The target was a nuclear transport factor 2 family protein from the Terrabacteria group.

Target sequence: MTKDEIQQRIRAIYQDILIDLKVECIDDYFATDYTQVTDHDKVDLAGFKAHLSKLKEVVEKLTVESFKDELVDERQRSVFLRYDVKVLKKDGSEGVVEVYAIFKFNEEGKLVSCRELTQESNRDVQGLGSIS

Starting minibinder sequence: SNLSDEEKILFKEVFEILINRYESGEVTLEEMREFFINSFYSLRFEKPEDFFEELLKDGKFKKKLKKR

A model of the two together, with the target as the first chain:
């Protein structure tokens, strides 16, 4: 994958999956052997799908305004992102989660791994990145 | 301060991305330092310069620094 292909693909993934929570689109973007480590928690693809389904139940809206950092490595087919997620829950509570994430793509252009760290601004959004 | 194992792994992976761009001539050492420190500063629990210097001395990365 070229730098431009990585940048285009990650933006599509963020819009469809991580912001709009379209669980039905996961298999279009994520490899069957996908793994994710969020803080101390590791999940496989099934666990990631369960995580997004849980987010759909409790979240009213997720917003990412911009990537504060975006660093692409074509040699590894990877991208580092640093950004804030504004979270509005259906019960009216809200907060901000800061995310540091590295995504890696396989040879087919699907995500095969993610490693991320999250920091929450209040208890209402604590653990949103690591629900499994 | 204590970085967790997960924090160390992620920041080493970020550093590896930066050092690959340094090898290709896309960034200078000072640009690597500035990027790394700014990203690390947001975590607020360790002096980012000290961790960056530790990574520069790591044998894995030290070899790549000498190639340029």
């Amino acid at each position: 994958m070229t730098k431009d292909e990585i940048q285009q693909r990650i933006r599509a993934i963020y819009q469809d999956i991580l912001i709009d929570l379209k669980v039905e689109c996961i298999d279009d973007y994520f490899a069957t052997d996908y793994t994710q480590v969020t803080d101390h928690d590791k999940v496989d693809l099934a666990g990631f799908k369960a995580h997004l389904s849980k987010l759909k139940e409790v979240v009213e809206k997720l917003t990412v305004e911009s990537f504060k950092d975006e660093l692409v490595d074509e040699r590894q087919r990877s991208v580092f992102l640093r950004y804030d997620v504004k979270v509005l829950k259906k019960d009216g509570s809200e907060g901000v989660v800061e995310v540091y994430a590295i995504f890696k793509f396989n040879e087919e252009g699907k995500l095969v791994s993610c490693r991320e760290l999250t920091q929450e601004s209040n208890r209402d959004v604590q653990g949103l990145g690591s629900i499994s | 301060s204590n970085l967790s194992d997960e924090e160390k792994i992620l920041f080493k992976e970020v550093f590896e991305i930066l050092i690959n761009r340094y090898e290709s001539g896309e960034v200078t050492l000072e640009e690597m330092r500035e990027f790394f420190i700014n990203s690390f500063y947001s975590l607020r629990f360790e002096k980012p310069e000290d961790f960056f210097e530790e990574l520069l001395k790591d044998g894995k990365f030290k070899k790549k620094l000498k190639k340029r």

All structures and outcomes here were computed, by predicting each complex and assessing its interface, and none was measured.

The first design swapped the binder's E to T at position 6 and S to V at position 39. E6 had touched target D39 and hydrogen-bonded to H40, while S39 had hydrogen-bonded to target D69 and Y100. With these swaps, predicted affinity fell sharply. The binder could not be placed reliably, perhaps because both interface helices lost polar anchors.

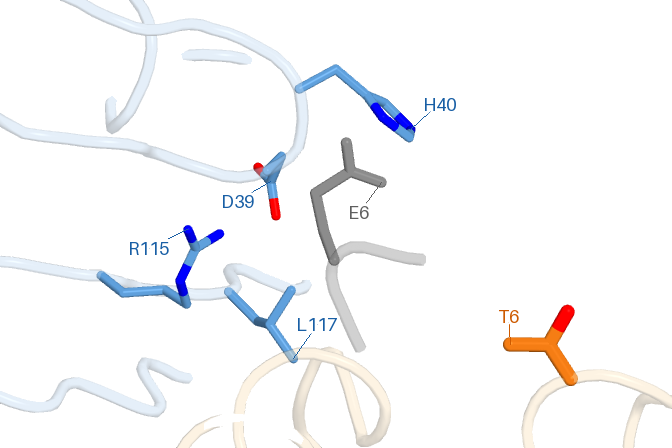
E to T at position 6 on the earlier pose, with the old side chain gray, the new one orange, and target D39, H40, R115 and L117 blue. These views use one predicted model apiece and draw its polar contacts as dashes; the description keeps to bonds found in a majority of the models.

Next came E to F at position 7, V to W at 14, I to K at 17 and N to Q at 38. The first three had met target L117, F80 and the L71/D73 pair, respectively, and the last had grazed R82. Under these swaps, modelled affinity moved far downward. No dependable pose emerged; tryptophan may have crowded target F80, or lysine suited L71 poorly.

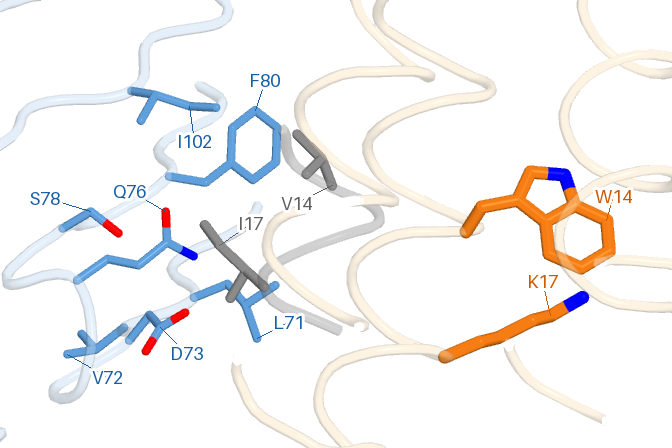
I to K at 17 and V to W at 14, overlaid on the earlier pose near target L71, D73 and F80.

Another design combined E to V at position 7, L to Y at 10, V to L at 14 and I to H at 17. The old residues had covered target strands, with binder L10 against target Y100 and R115 through L117. Relative to the baseline, this made a much poorer predicted binder. Its placement was uncertain, and no single swap could be blamed.

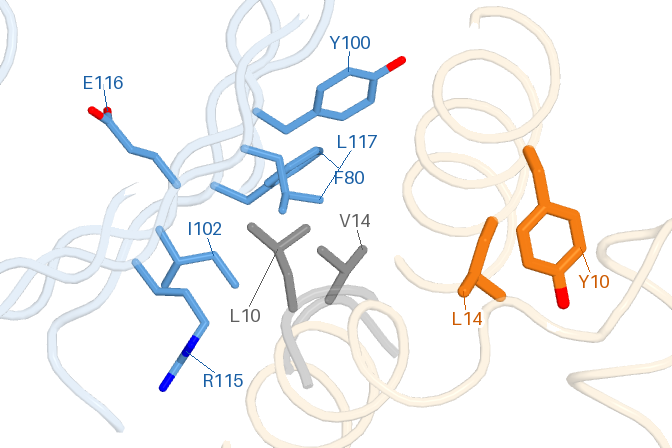
L to Y at 10 and V to L at 14, overlaid on the earlier pose near target F80, Y100 and I102.

I to S at position 17 and L to I at 18 changed two residues resting against target L71. In the model, the binder appeared far worse at binding. It found no convincing pose, plausibly because serine removed hydrophobic cover.

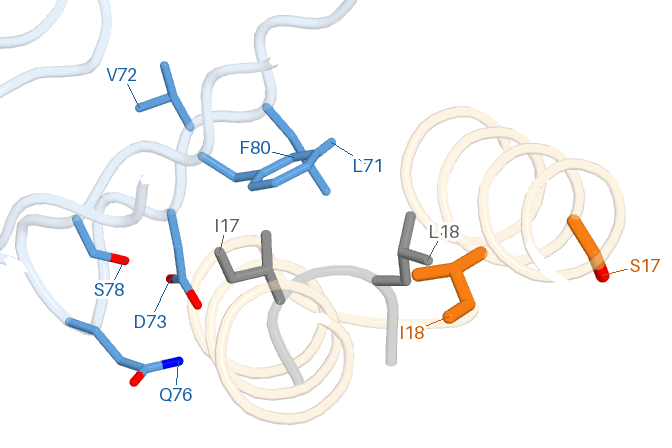
I to S at 17 and L to I at 18, overlaid on the earlier pose near target L71 and D73.

N to R at position 20 and E to S at 23 replaced a hydrogen-bond partner of target D73 and a salt-bridge partner of target R75. Affinity was predicted to stay about level, and the baseline stood. Binder R20 paired with target D73 while S23 made no lasting contact, so one salt bridge may have paid for the other.

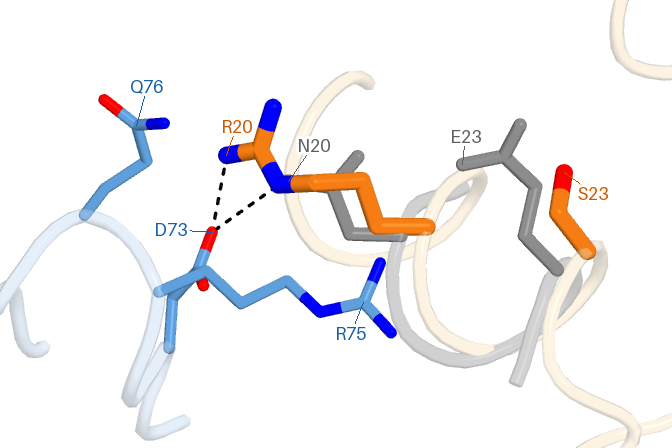
N to R at 20 and E to S at 23, near target D73, R75 and Q76.

V to R at position 14 and E to R at 16 altered residues that had touched target F80 and skimmed D73 and Q76, respectively. Under this pair, computed affinity dropped steeply. The pose was unresolved; burying a charge against target F80 was a likely cost.

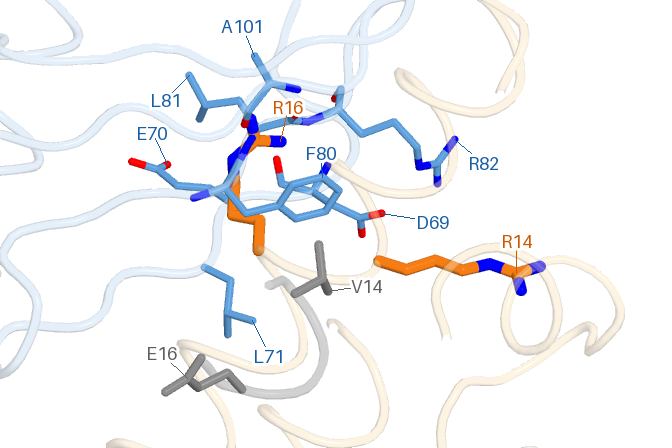
V to R at 14 and E to R at 16, overlaid on the earlier pose near target D69, L71 and F80.

Then came L to F at position 10 and S to N at 39. L10 had lain against target Y100 and R115 through L117, and S39 had hydrogen-bonded to target D69 and Y100. The pair made a better predicted binder and became the baseline. F10 kept leucine's contacts and added target F80, A101 and I102, while N39 only brushed the surface and binder E6 gained a salt bridge to target R115. The ring probably filled the hydrophobic patch more fully, though neither swap was tested alone.

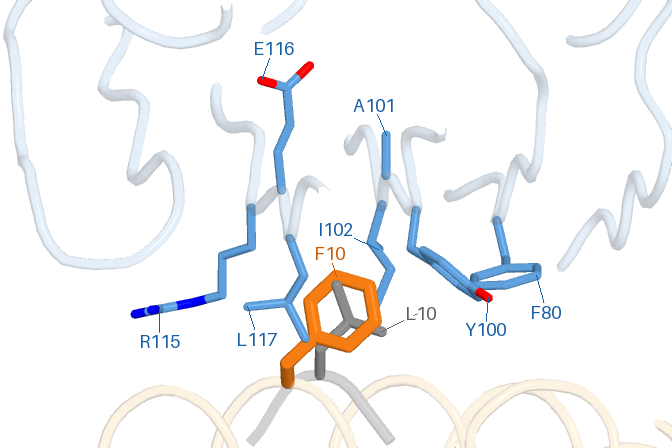
L to F at 10, among target F80, Y100, A101, I102 and R115.

The following design carried F to A at position 10, E to K at 13, I to E at 17 and N to D at 20. F10 had filled that patch, and the others had engaged target R115, L71 and D73, respectively. Modelled binding appeared much worse. No trustworthy pose remained, as might follow from losing the ring and facing target R115 with lysine.

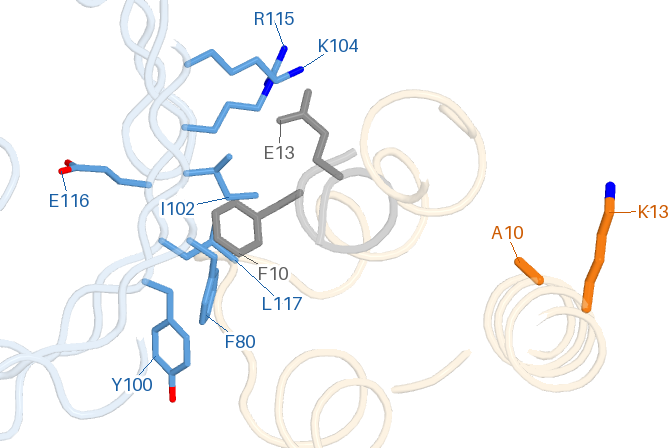
F to A at 10 and E to K at 13, overlaid on the earlier pose near target F80, Y100 and R115.

E to K at position 16 and N to M at 39 changed residues in glancing contact, the former with target D73 and Q76, the latter around F80 and Y100. With these swaps, expected affinity decreased. M39 settled against target F80 and Y100, but the binder shifted and its E6 and E13 lost their salt bridges to target R115, which probably outweighed the added packing.

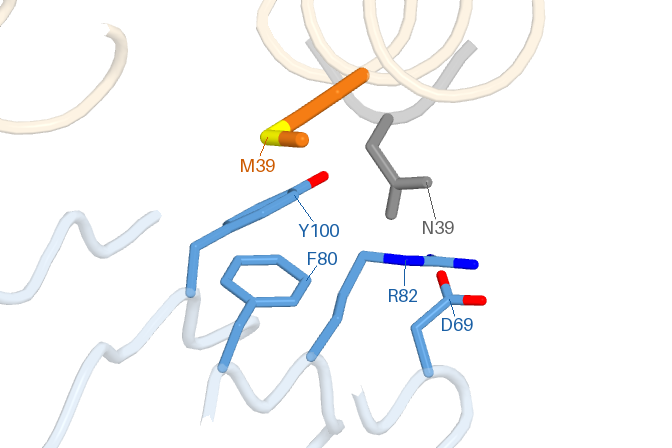
N to M at 39, near target D69, F80, R82 and Y100.

E to K at position 16 was then joined by L to P at 18, N to I at 20 and R to K at 21, where the old residues had faced the target's L71 to Q76 stretch. Predicted affinity moved far downward. The binder had no reliable placement, possibly because proline disrupted its first helix.

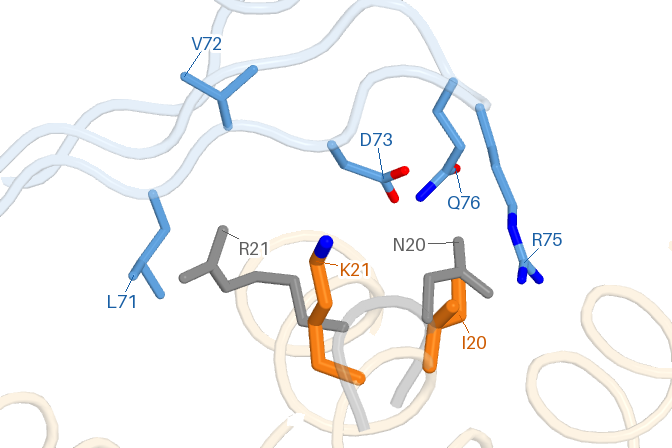
R to K at 21 and N to I at 20, overlaid on the earlier pose near target L71, D73 and R75.

Next were E to M at position 7, I to K at 9, I to T at 17 and F to N at 35. The first three had touched target L117, R115 and L71/D73, and F35 had spanned target D69, L71 and F80. Against the baseline, this made a far poorer binder in the prediction. K9 and T17 kept their positions' partners, but M7 only grazed target L117 and N35 reached only target L71, suggesting that lost hydrophobic coverage mattered.

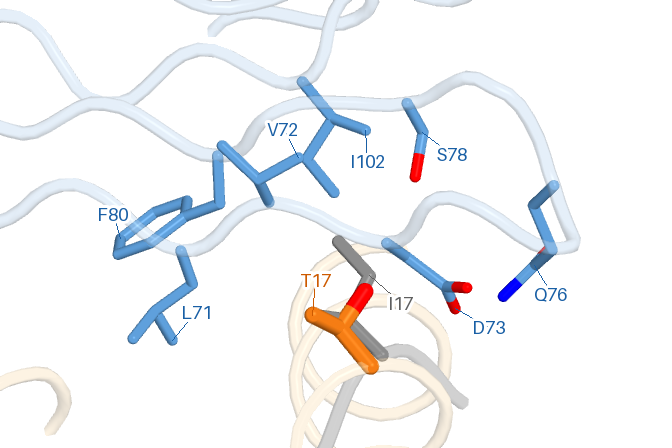
I to T at 17, near target L71, D73 and F80.

F to I at position 10 and L to P at 43 replaced the ring in the hydrophobic patch and a leucine against target Y100 and Q119. In the model, this left the binder worse at binding. I10 reached only target R115 through L117, P43 lost steady contact, and binder E13 lost its salt bridge. Both swaps withdrew packing from target Y100, a plausible cause.

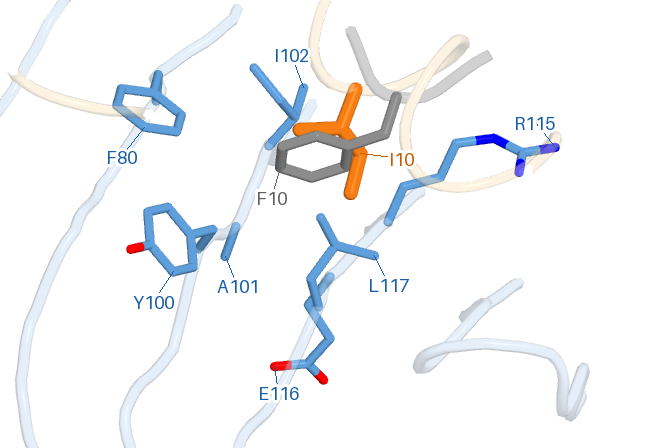
F to I at 10, among target F80, Y100, R115 and L117.

F to K at position 10 came with E to Y at 23, exchanging the same ring and a salt-bridge partner of target R75. Affinity was predicted to fall greatly. No pose could be trusted; lysine probably fitted poorly among the patch's nonpolar groups.

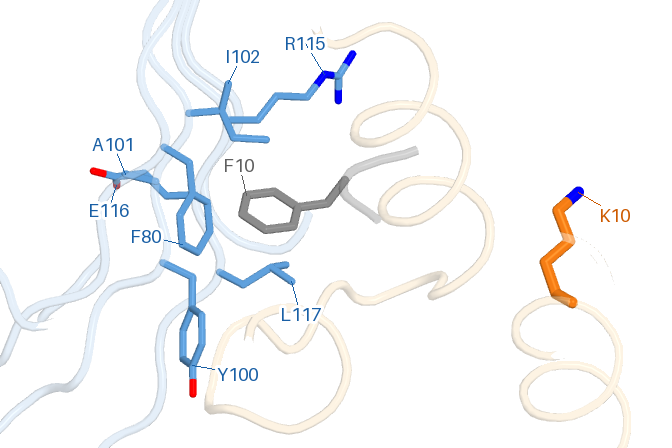
F to K at 10, overlaid on the earlier pose near target F80, Y100 and I102.

N to D at position 20 was paired with P to G at 48. N20 had touched target D73 and R75, while P48, in the third helix, had no steady partner. Under these swaps, computed affinity moved upward, and both were carried forward. D20 formed a salt bridge with target R75, which binder E23 relinquished, and a hydrogen bond with target Q76. Binder E26 also paired with target K3. These gains may have outweighed repulsion from target D73, although G48, still without contacts, could have contributed.

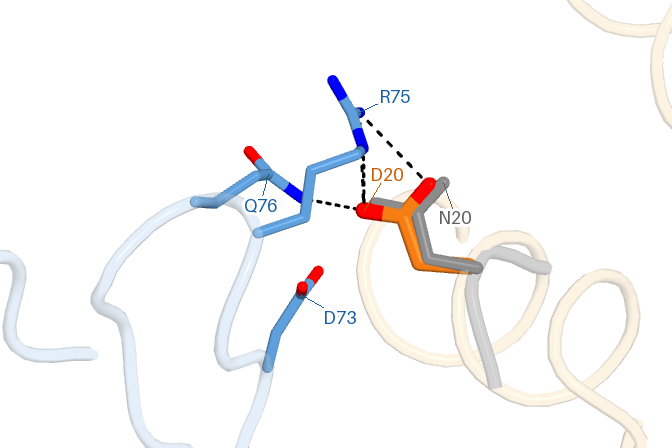
N to D at 20, near target D73, R75 and Q76.

S to E at position 24 and I to S at 37 changed residues with no lasting target contact. Relative to the new baseline, they made a poorer predicted binder. Neither replacement engaged the target, and contacts elsewhere were both gained and lost, including the loss of binder E6's bridge to target R115. The contacts offered no clear explanation.

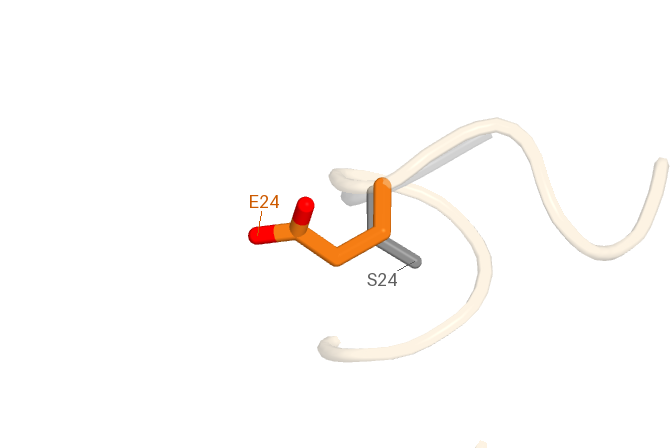
S to E at 24, with no target residue close enough to draw.

Another design took F to A at position 10, V to I at 14, I to D at 17 and S to D at 42. The first three had covered the target surface around F80 and L71, and S42 had hydrogen-bonded to target Y100 and Q119. The modelled binder appeared far worse at binding. Its pose was undetermined, plausibly from lost bulk and added charge on a nonpolar face.

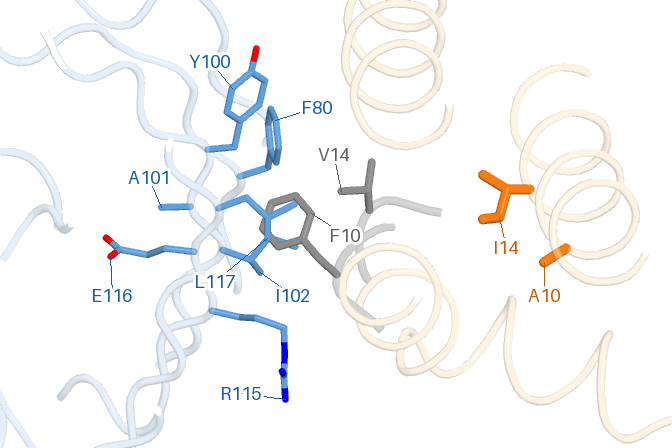
F to A at 10 and V to I at 14, overlaid on the earlier pose near target F80, Y100 and I102.

N to V at position 39 and L to E at 43 altered two neighbours of target Y100, the leucine also touching target L117 and Q119. With this pair, expected affinity decreased sharply. No credible pose emerged. Glutamate may have suited leucine's niche badly, though valine at 39 had now accompanied a large drop twice.

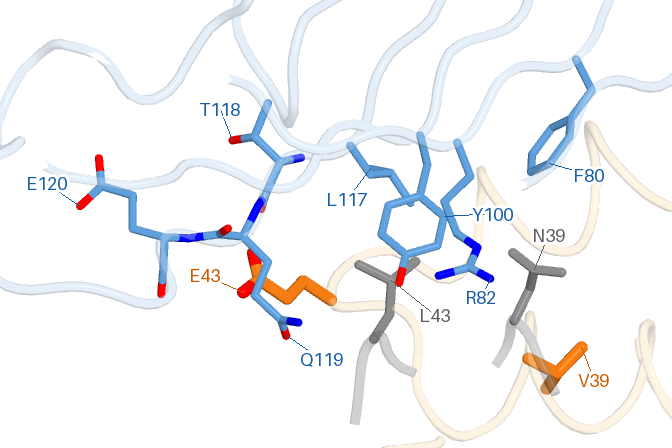
N to V at 39 and L to E at 43, overlaid on the earlier pose near target Y100, L117 and Q119.

R to M at position 21 came with S to E at 24, K to G at 47 and F to Y at 61. Only R21 had steady contacts, touching target L71 and the V72 backbone while lying near the like-charged K3. Predicted affinity moved upward, and all four swaps were kept. M21 still met target L71 without that charge conflict, and binder E23 and E24 both paired with target R75. Better charge matching was a likely reason, though no swap was isolated and E24 had made no such bridge earlier.

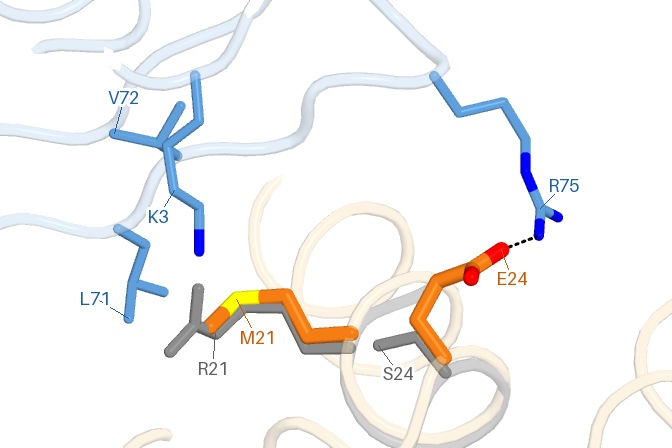
R to M at 21 and S to E at 24, near target K3, L71, V72 and R75.

That design was the best overall, predicted to bind far better than the start. It carried F10, D20, M21, E24, N39, G47, G48 and Y61.

Final sequence: SNLSDEEKIFFKEVFEILIDMYEEGEVTLEEMREFFINNFYSLRFEGGEDFFEELLKDGKYKKKLKKR

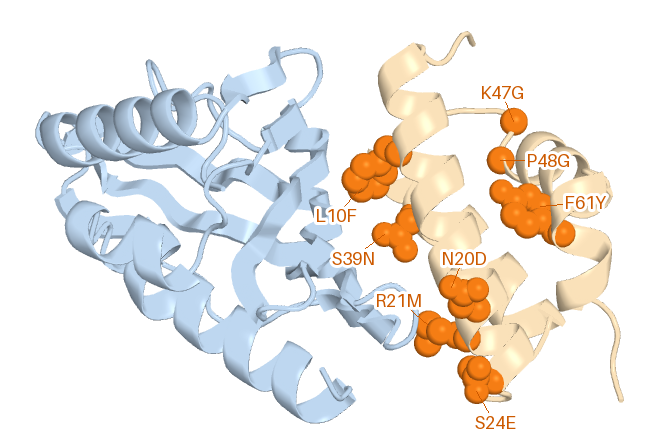
The final complex, with the target pale blue, the binder pale orange and side chains that differ from the start as orange spheres.

The predictions favored a hydrophobic binder face over target L71, F80, Y100, I102 and L117, built from phenylalanines at 10 and 35, aliphatic residues at 14, 17, 18 and 43, and methionine at 21. Around it they favored acids, at 6 and 13 for target R115, at 20, 23 and 24 for target R75, and at 26 for target K3, with small polar residues at 39 and 42 beside target Y100. Although swaps always came in groups, the predictions consistently disfavored designs that gave up either phenylalanine, put charged or polar side chains into the hydrophobic face, or introduced proline into the contacting helices.